A nanobody on the toxin RelE: seventeen steps in one binding site

The target is RelE from Bacteroidota, an mRNA-degrading endonuclease and the toxin half of the RelBE toxin-antitoxin system, and the binder is a nanobody.

Target sequence: MSFEIFTIPPFDKQLKALSKMYSSIKRDYDELLTELETDPLIGVAIGNQCRKLRMKISSKNKGKSGGGRVIAYVAISKNSVYLLAIYDKSEKETVSEKEISALLKFIED

Starting nanobody, the first baseline: QVQLQESGGGLVQPGGSLRLSCAASGRISDNYNGSWFRQAPGKEREFVAVARGFLGSTFYADSVQGRFTVSRDDAKNTVYLQMNSLKPEDTAVYYCAIRQYVPGNGIDDYWGQGTQVTVSS

This is the structural model for those sequences.
Amino acid sequence: MSFEIFTIPPFDKQLKALSKMYSSIKRDYDELLTELETDPLIGVAIGNQCRKLRMKISSKNKGKSGGGRVIAYVAISKNSVYLLAIYDKSEKETVSEKEISALLKFIED
Amino acid sequence: QVQLQESGGGLVQPGGSLRLSCAASGRISDNYNGSWFRQAPGKEREFVAVARGFLGSTFYADSVQGRFTVSRDDAKNTVYLQMNSLKPEDTAVYYCAIRQYVPGNGIDDYWGQGTQVTVSS
């Protein structure tokens, strides 16, 4: 009952950048991946089989200003999740439909 | 093309330890999932453990959680499975799999030929 999780190059670059900014990123990301493997439908559906997930950033201040966001494409029939983008909510307001479409090209057959 | 070679299997007593290795030849990306599966006689192949790419985590089947540790050495293109506190129920052929996303190509999926692990007194 586990889903296989894959990443694409834009995601990897963003994750690396976050890990340099916040010391907790590896732990926080690890927790998100564990959750995704048991329930790939967490977060909010945003169309095109994509979901927007929250990821805490534990080393941010206690002020509870938003954590991170992850854009995931969920291929239920293939038991796979593709992580497309990850960002700090305080640095980026939203991911546009054009951005999502461009990211989806990384996973087209 | 990637070819996988498992090693490290063998006969071991209950409670013992083994370390399996899976060496990849050929070109693989840094961002791959290195997985172990196993198949006992008369049973379906089952997931054991996975080590994921950059900053990725590990994930384990419930039956091996706390006893097995999966890891990667990317300098050697090798995936490891450290198996401790082995039980007779762990007896199986263990398979290494490398799965990676390749732009324009989707998922590339490579499997080793397997290595036998036998746990018996």
């Amino acid at each position: 009952m586990s889903f296989e999780i894959f990443t694409i190059p834009p995601f990897d670059k963003q994750l690396k950048a976050l890990s340099k900014m916040y010391s907790s990123i590896k732990r926080d990301y690890d927790e998100l991946l564990t959750e995704l493997e048991t329930d790939p439908l967490i977060g909010v559906a945003i169309g095109n089989q994509c979901r927007k997930l929250r990821m805490k950033i534990s080393s941010k201040n206690k002020g509870k200003s938003g954590g991170g966001r992850v854009i995931a494409y969920v291929a239920i029939s293939k038991n796979s999740v593709y992580l497309l983008a990850i960002y700090d909510k305080s640095e980026k307001e939203t991911v546009s439909e054009k951005e999502i479409s461009a990211l989806l090209k990384f996973i087209e057959d | 093309q990637v070819q996988l070679q498992e090693s490290g299997g063998g006969l071991v007593q209950p409670g013992g330890s083994l370390r399996l290795s899976c060496a990849a030849s050929g070109r693989i990306s840094d961002n791959y999932n290195g997985s172990w599966f196993r198949q006992a006689p008369g049973k379906e192949r089952e997931f054991v453990a996975v080590a994921r790419g950059f900053l990725g985590s590990t994930f384990y089947a419930d039956s091996v959680q706390g006893r097995f540790t999966v890891s990667r050495d990317d300098a050697k293109n090798t995936v490891y499975l450290q198996m401790n506190s082995l039980k007779p129920e762990d007896t199986a052929v263990y398979y290494c799999a490398i799965r990676q996303y390749v732009p324009g190509n989707g998922i590339d999926d490579y499997w080793g030929q397997g290595t036998q692990v036998t746990v018996s007194s």

Every structure and every binding effect described here was computed, not measured. Residues are numbered sequentially along each chain.

The first step combined S57D in CDR2 with R99G in CDR3. If you made S57D + R99G in this binder, predicted binding to the target went down, by a large margin. In the baseline, S57 hydrogen-bonded to the target's D30, and R99 formed a salt bridge with E4 and packed against F6. The variant gave no reliable pose. A likely reason is charge: D57 would face the acidic D30, while G99 has no side chain to pair with E4. The baseline stayed as it was.

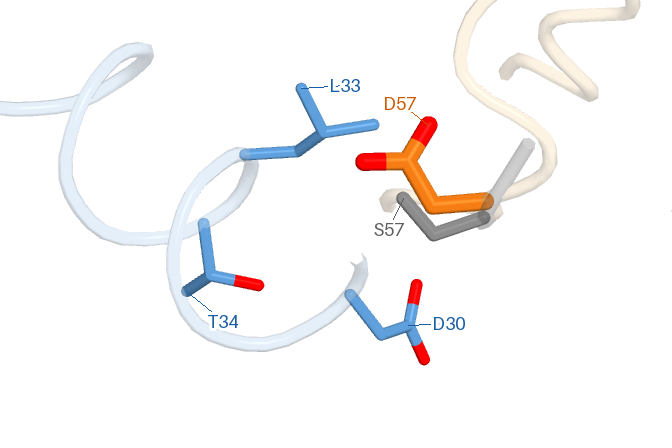
S57D, in orange over the gray S57 and laid onto the baseline's pose, with target residues D30, L33 and T34 in blue. Each close-up shows one of several predicted models, with close polar atoms joined by dashes; the text goes by what most predictions agree on, which may be fewer bonds.

The second step changed two CDR2 residues, R52V + F59H. As a result, predicted affinity toward the target was plainly lost. R52 had formed a salt bridge with helix residue E37 and packed on I5, and F59 had also packed on E37. No trustworthy pose came back to show the new contacts. Valine cannot pair with E37 by charge or hydrogen bond, which may have contributed, but the two edits were not separated. The baseline was kept.

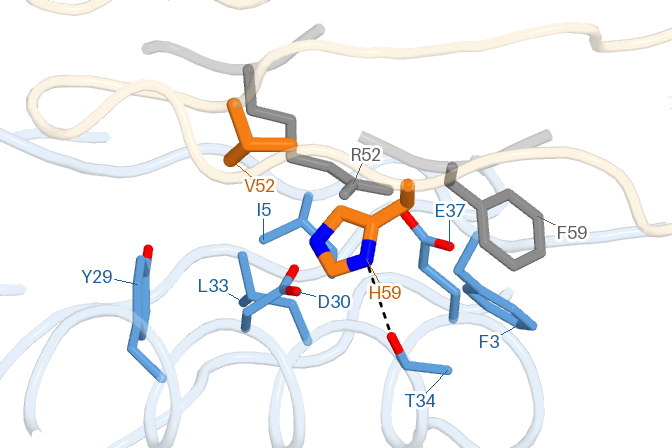
R52V and F59H beside target residues I5, L33, T34 and E37.

Next came a single CDR3 edit, R99H. Once it was introduced, the predicted interaction between binder and target weakened. The baseline's R99 held E4 through a salt bridge and lay against F6. The model could not place H99 with confidence, so its contacts are unknown. Histidine is mostly uncharged at neutral pH, so a weaker attraction to E4 is a reasonable inference. R99 remained in the baseline.

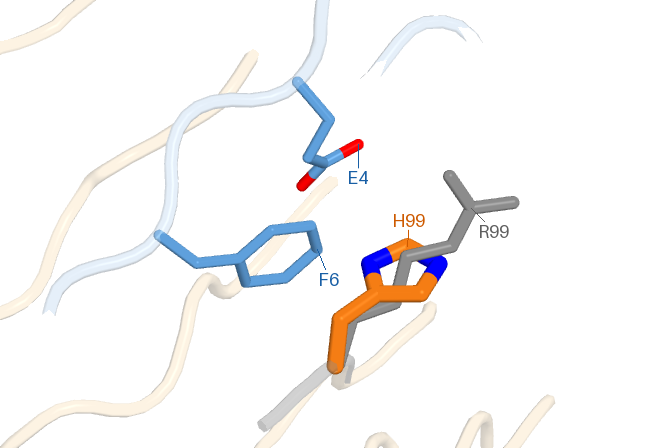
R99H laid onto the baseline's pose, near target residues E4 and F6.

The fourth step paired V102A + G104R, both in CDR3. Together they seemed to diminish affinity, as modelled. V102 had no lasting contact with the target, and G104 only grazed E108 and D109 near the target's C-terminus. An arginine beside two acidic residues might look attractive, yet no dependable pose showed it pairing with either. The contacts do not explain the loss, and the baseline was unchanged.

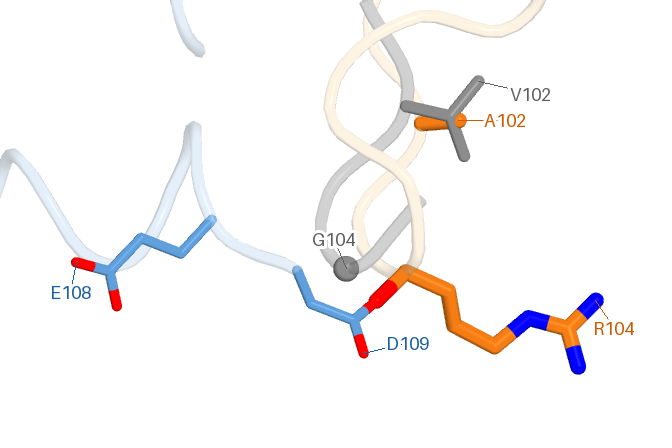
V102A and G104R near target residues E108 and D109.

The fifth step returned to CDR2 with R52K + S57R. With both adopted, the target was predicted to be held more weakly. R52 had bridged to E37, and S57 had hydrogen-bonded to D30. Both new side chains are positive, and both old partners are acidic, so charge alone gives no ready explanation. The pose was too uncertain to supply another, and neither edit was carried forward.

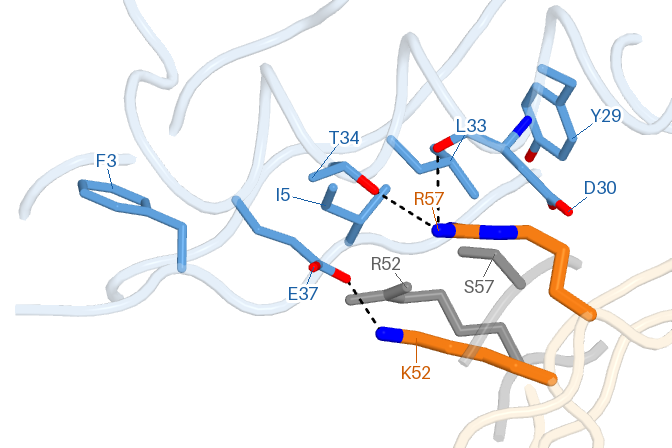
R52K and S57R, with target residues I5, D30, L33 and E37.

The sixth step joined N31K in CDR1 to R99F in CDR3. If you made N31K + R99F, predicted binding went down sharply. N31 had hydrogen-bonded to T7 and D12, while R99 had paired with E4 and packed on F6. The variant's pose could not be relied on. Phenylalanine might still suit F6, but it carries no charge to answer E4, a probable part of the loss. The share due to N31K is unknown, and the baseline stood.

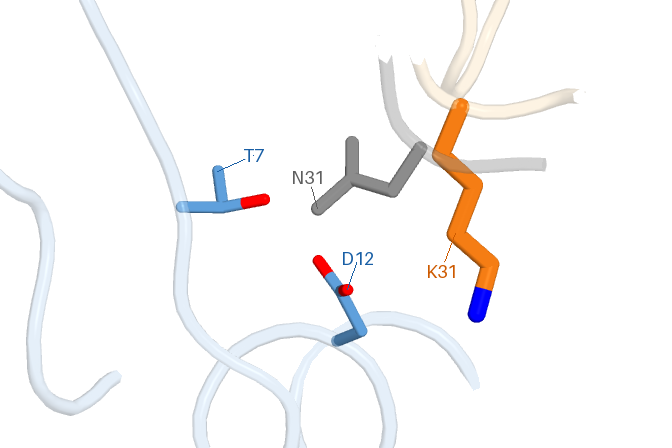
N31K beside target residues T7 and D12.

The seventh step was G104Y alone, in CDR3. As a result, predicted affinity was neither gained nor lost to any clear degree. Like the glycine before it, Y104 made only marginal contact with E108 and D109, and R52 no longer packed on I5. The large aromatic ring apparently found little to rest against here. The edit was not carried forward.

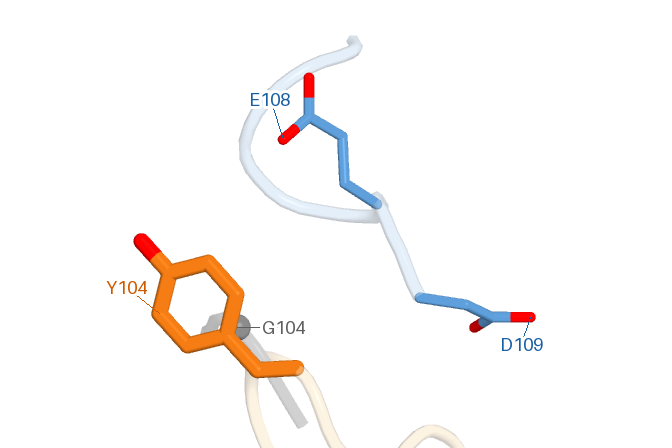
G104Y near target residues E108 and D109.

The eighth step put F54I + S57T into CDR2. Once they were introduced, the predicted interaction between binder and target strengthened greatly. F54 had packed only on K16; I54 packed on D12, L15 and K16 along a target helix. S57 had hydrogen-bonded to D30; T57 instead packed on Y29 and D30. Both edits increased side-chain packing, a plausible source of the gain, though their shares cannot be told apart. This pair became the new baseline.

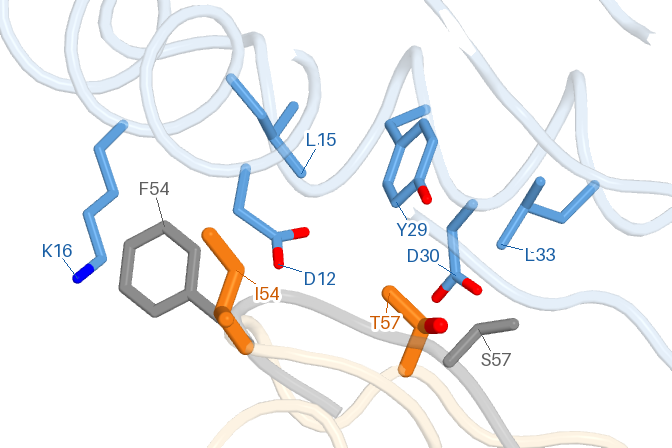
F54I and S57T against target residues D12, L15, K16, Y29 and D30.

The ninth step was N33D, a single edit in CDR1. It seemed to diminish affinity severely, according to the prediction. N33 had hydrogen-bonded to E4 and, through its side chain, to the backbone of I5. The variant's pose was not dependable. Aspartate is close to asparagine in size but negatively charged, so repulsion from E4 is the likely problem. The baseline kept N33.

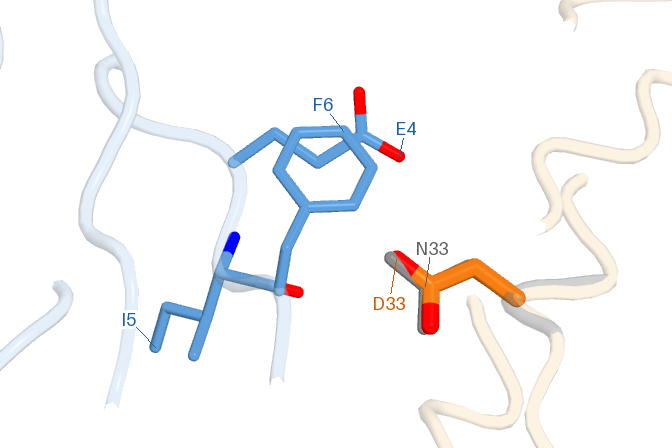
N33D laid onto the baseline's pose, with target residues E4, I5 and F6.

The tenth step combined N31S in CDR1 with P103I in CDR3. With both adopted, the target was expected to be held more weakly. N31 now only skimmed T7 and D12, whereas S31 hydrogen-bonded to D12. P103 had packed on P9 and F106; I103 kept F106 but lost P9. That lost packing may have mattered, but the pair leaves the cause open. The baseline was retained.

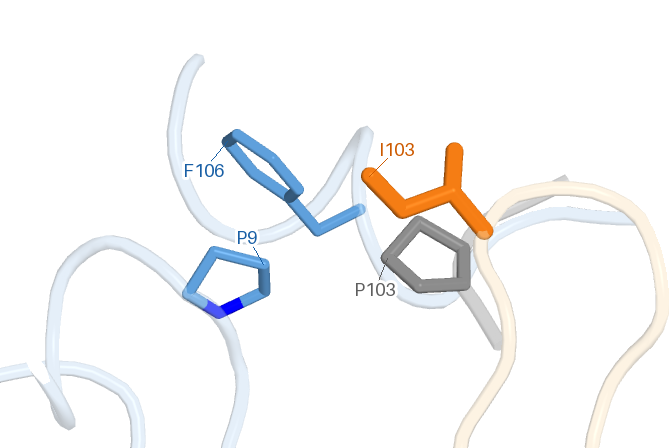
P103I beside target residues P9 and F106.

The eleventh step was Y101R, in the middle of CDR3. If you made this edit, predicted binding went down by a large margin. Y101 had packed on F6, I8, Y82, F106 and I107, and its side chain had hydrogen-bonded to the backbone of F106 and I107. R101 kept F6, I8, Y82 and the bond to F106, but lost the rest. A charged side chain probably fits poorly in such a greasy, aromatic pocket. Y101 stayed in the baseline.

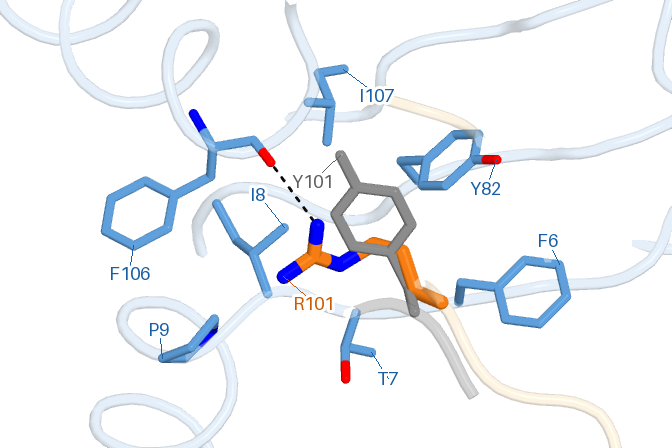
Y101R among target residues F6, I8, Y82, F106 and I107.

The twelfth step was N33D + F59R, spanning CDR1 and CDR2. As a result, most of the predicted affinity gained so far was put at risk: the variant fell far below the baseline. D33 lost the contacts of N33 with E4 and I5. F59 had packed on M1 and E37, and R59 gained a salt bridge with E37 and a hydrogen bond to T34. Those new polar contacts did not rescue the design. N33D had already been predicted to be very harmful alone, so the effect of F59R remains unclear. Neither edit was kept.

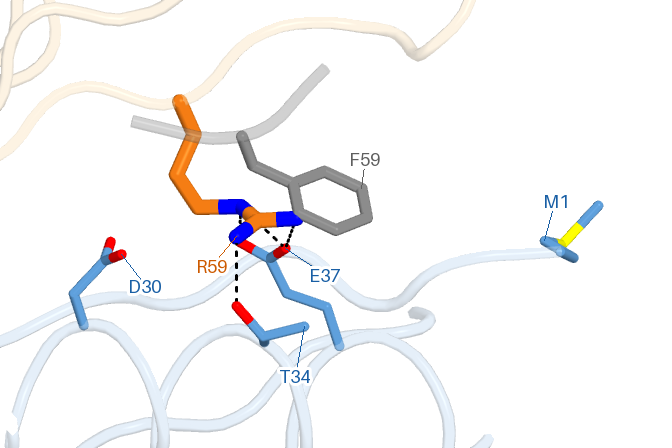
F59R with target residues M1, T34 and E37.

The thirteenth step tested P103I by itself. Once it was introduced, the predicted interaction weakened, so this edit was unfavorable even without N31S. I103 packed on P9 and F106 just as P103 had. The one recorded difference was nearby, where Y101 lost its hydrogen bond to the backbone of I107. The contacts at position 103 do not account for the result, and proline stayed.

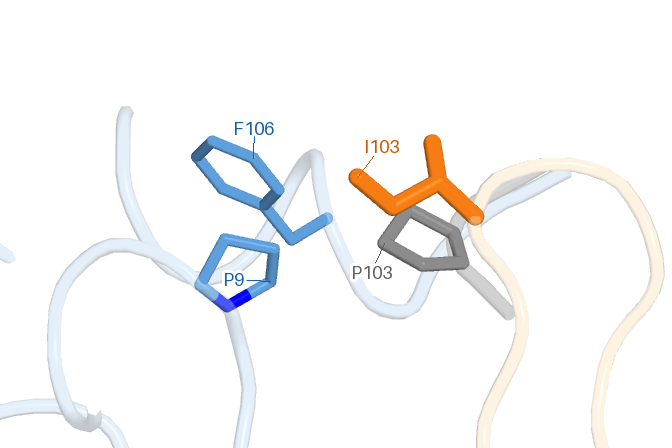
P103I, as a single edit, beside target residues P9 and F106.

The fourteenth step was Y101V in CDR3. It seemed to enhance affinity, a plain predicted gain. V101 packed only on F6 and Y82, giving up the tyrosine's contacts with I8, F106 and I107 and both its hydrogen bonds. Elsewhere, the backbones of G104 and N105 formed hydrogen bonds with the backbones of F106 and E108, and I107 of the binder packed on Y82. A small, nonpolar side chain may let the loop sit closer, an inference that fits these new bonds. V101 entered the baseline.

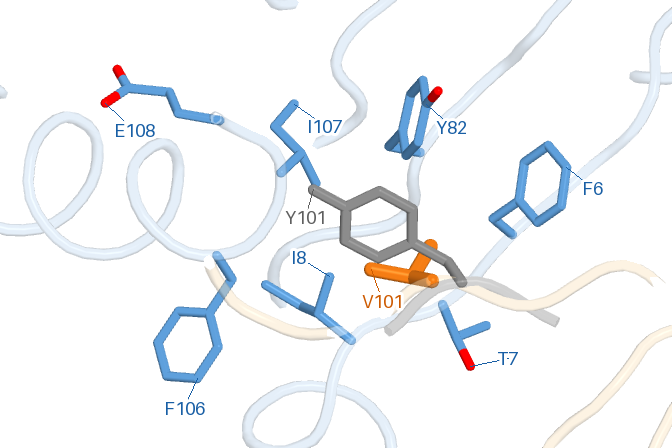
Y101V with target residues F6, Y82, F106 and E108.

The fifteenth step was R99K in CDR3. With it adopted, the target was predicted to be held about equally tightly. K99 reproduced the contacts of R99: the salt bridge with E4 and the packing on E4 and F6. Lysine keeps the positive charge, which probably explains why so little changed. Without a clear gain, the baseline kept arginine.

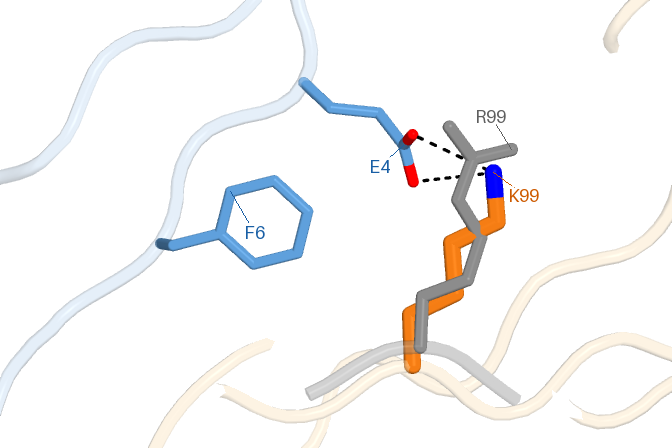
R99K beside target residues E4 and F6.

The sixteenth step paired F59K in CDR2 with G104N in CDR3. If you made F59K + G104N, predicted binding went down. F59 had packed on E37; K59 added a salt bridge with E37 and a hydrogen bond to S2. G104's backbone bond shifted from F106 to K105, and P103 no longer packed on P9. The new charge pairing evidently did not offset the other changes, though which edit did the damage is unknown. The baseline was unchanged.

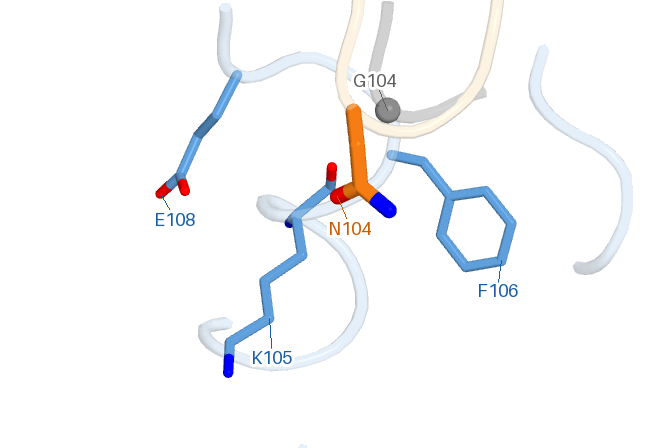
G104N near target residues K105, F106 and E108.

The seventeenth step was R52Y + L55M, both in CDR2. As a result, predicted affinity was plainly gained. R52 had formed a salt bridge with E37 and packed on L33. Y52 packed on I5, L33 and E37, with hydrogen bonds to E37 and to the backbone of F3. L55 had packed on L15 and K26; M55 added Y29, and its backbone hydrogen-bonded to K26. Broader contact from both residues may explain the gain, but their shares were not separated. The pair joined the baseline.

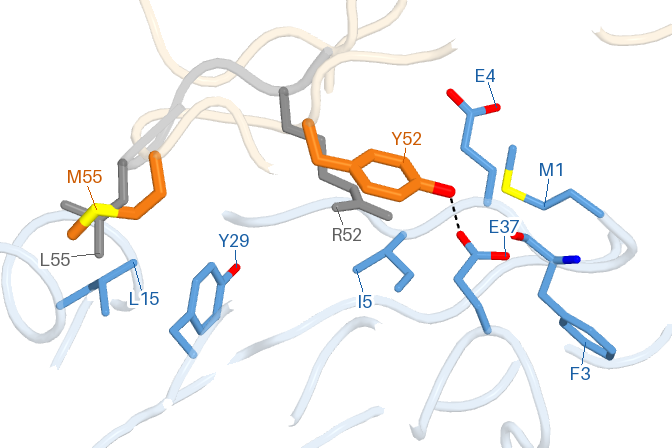
R52Y and L55M with target residues F3, I5, L15, Y29 and E37.

That last baseline is the best design overall, predicted to bind far more strongly than the starting nanobody. It carries R52Y, F54I, L55M, S57T and Y101V.

Best design: QVQLQESGGGLVQPGGSLRLSCAASGRISDNYNGSWFRQAPGKEREFVAVAYGIMGTTFYADSVQGRFTVSRDDAKNTVYLQMNSLKPEDTAVYYCAIRQVVPGNGIDDYWGQGTQVTVSS

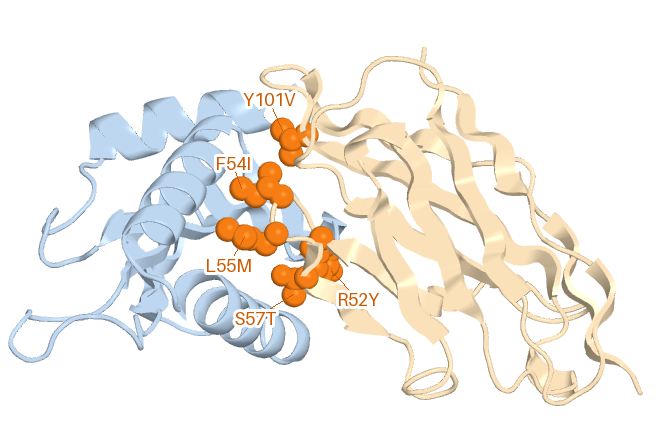
The whole complex, with the target in pale blue, the binder in pale orange and the side chains that differ from the start as orange spheres.

Taken together, the predictions favor a binder that meets RelE's acidic residues and its nonpolar surface with different side chains. Position 99 wants a positive charge for E4: arginine and lysine were predicted to be nearly equal, while histidine alone was worse. Position 33 wants a neutral hydrogen-bonding residue, asparagine here, and aspartate should be avoided beside E4. At position 101, against F6, I8 and Y82, a compact nonpolar valine was favored over tyrosine, and arginine was strongly disfavored. Position 103 favors proline over isoleucine, for reasons the contacts leave unclear.

In CDR2, the predictions favor I54 and M55 packing along the helix that holds L15, T57 beside D30, and Y52 reaching E37, I5 and L33. These came in pairs, so their separate values are uncertain. Phenylalanine is the safer choice at position 59, since every design that replaced it was predicted to be worse, but always with another edit present. The same caution applies to N31, which contacts T7 and D12. Glycine serves well at position 104, where its backbone meets F106; tyrosine brought no clear gain, and arginine and asparagine appeared only in weaker pairs. The broader lesson is that a new salt bridge or hydrogen bond did not guarantee a better prediction: what mattered was whether the whole interface kept its fit.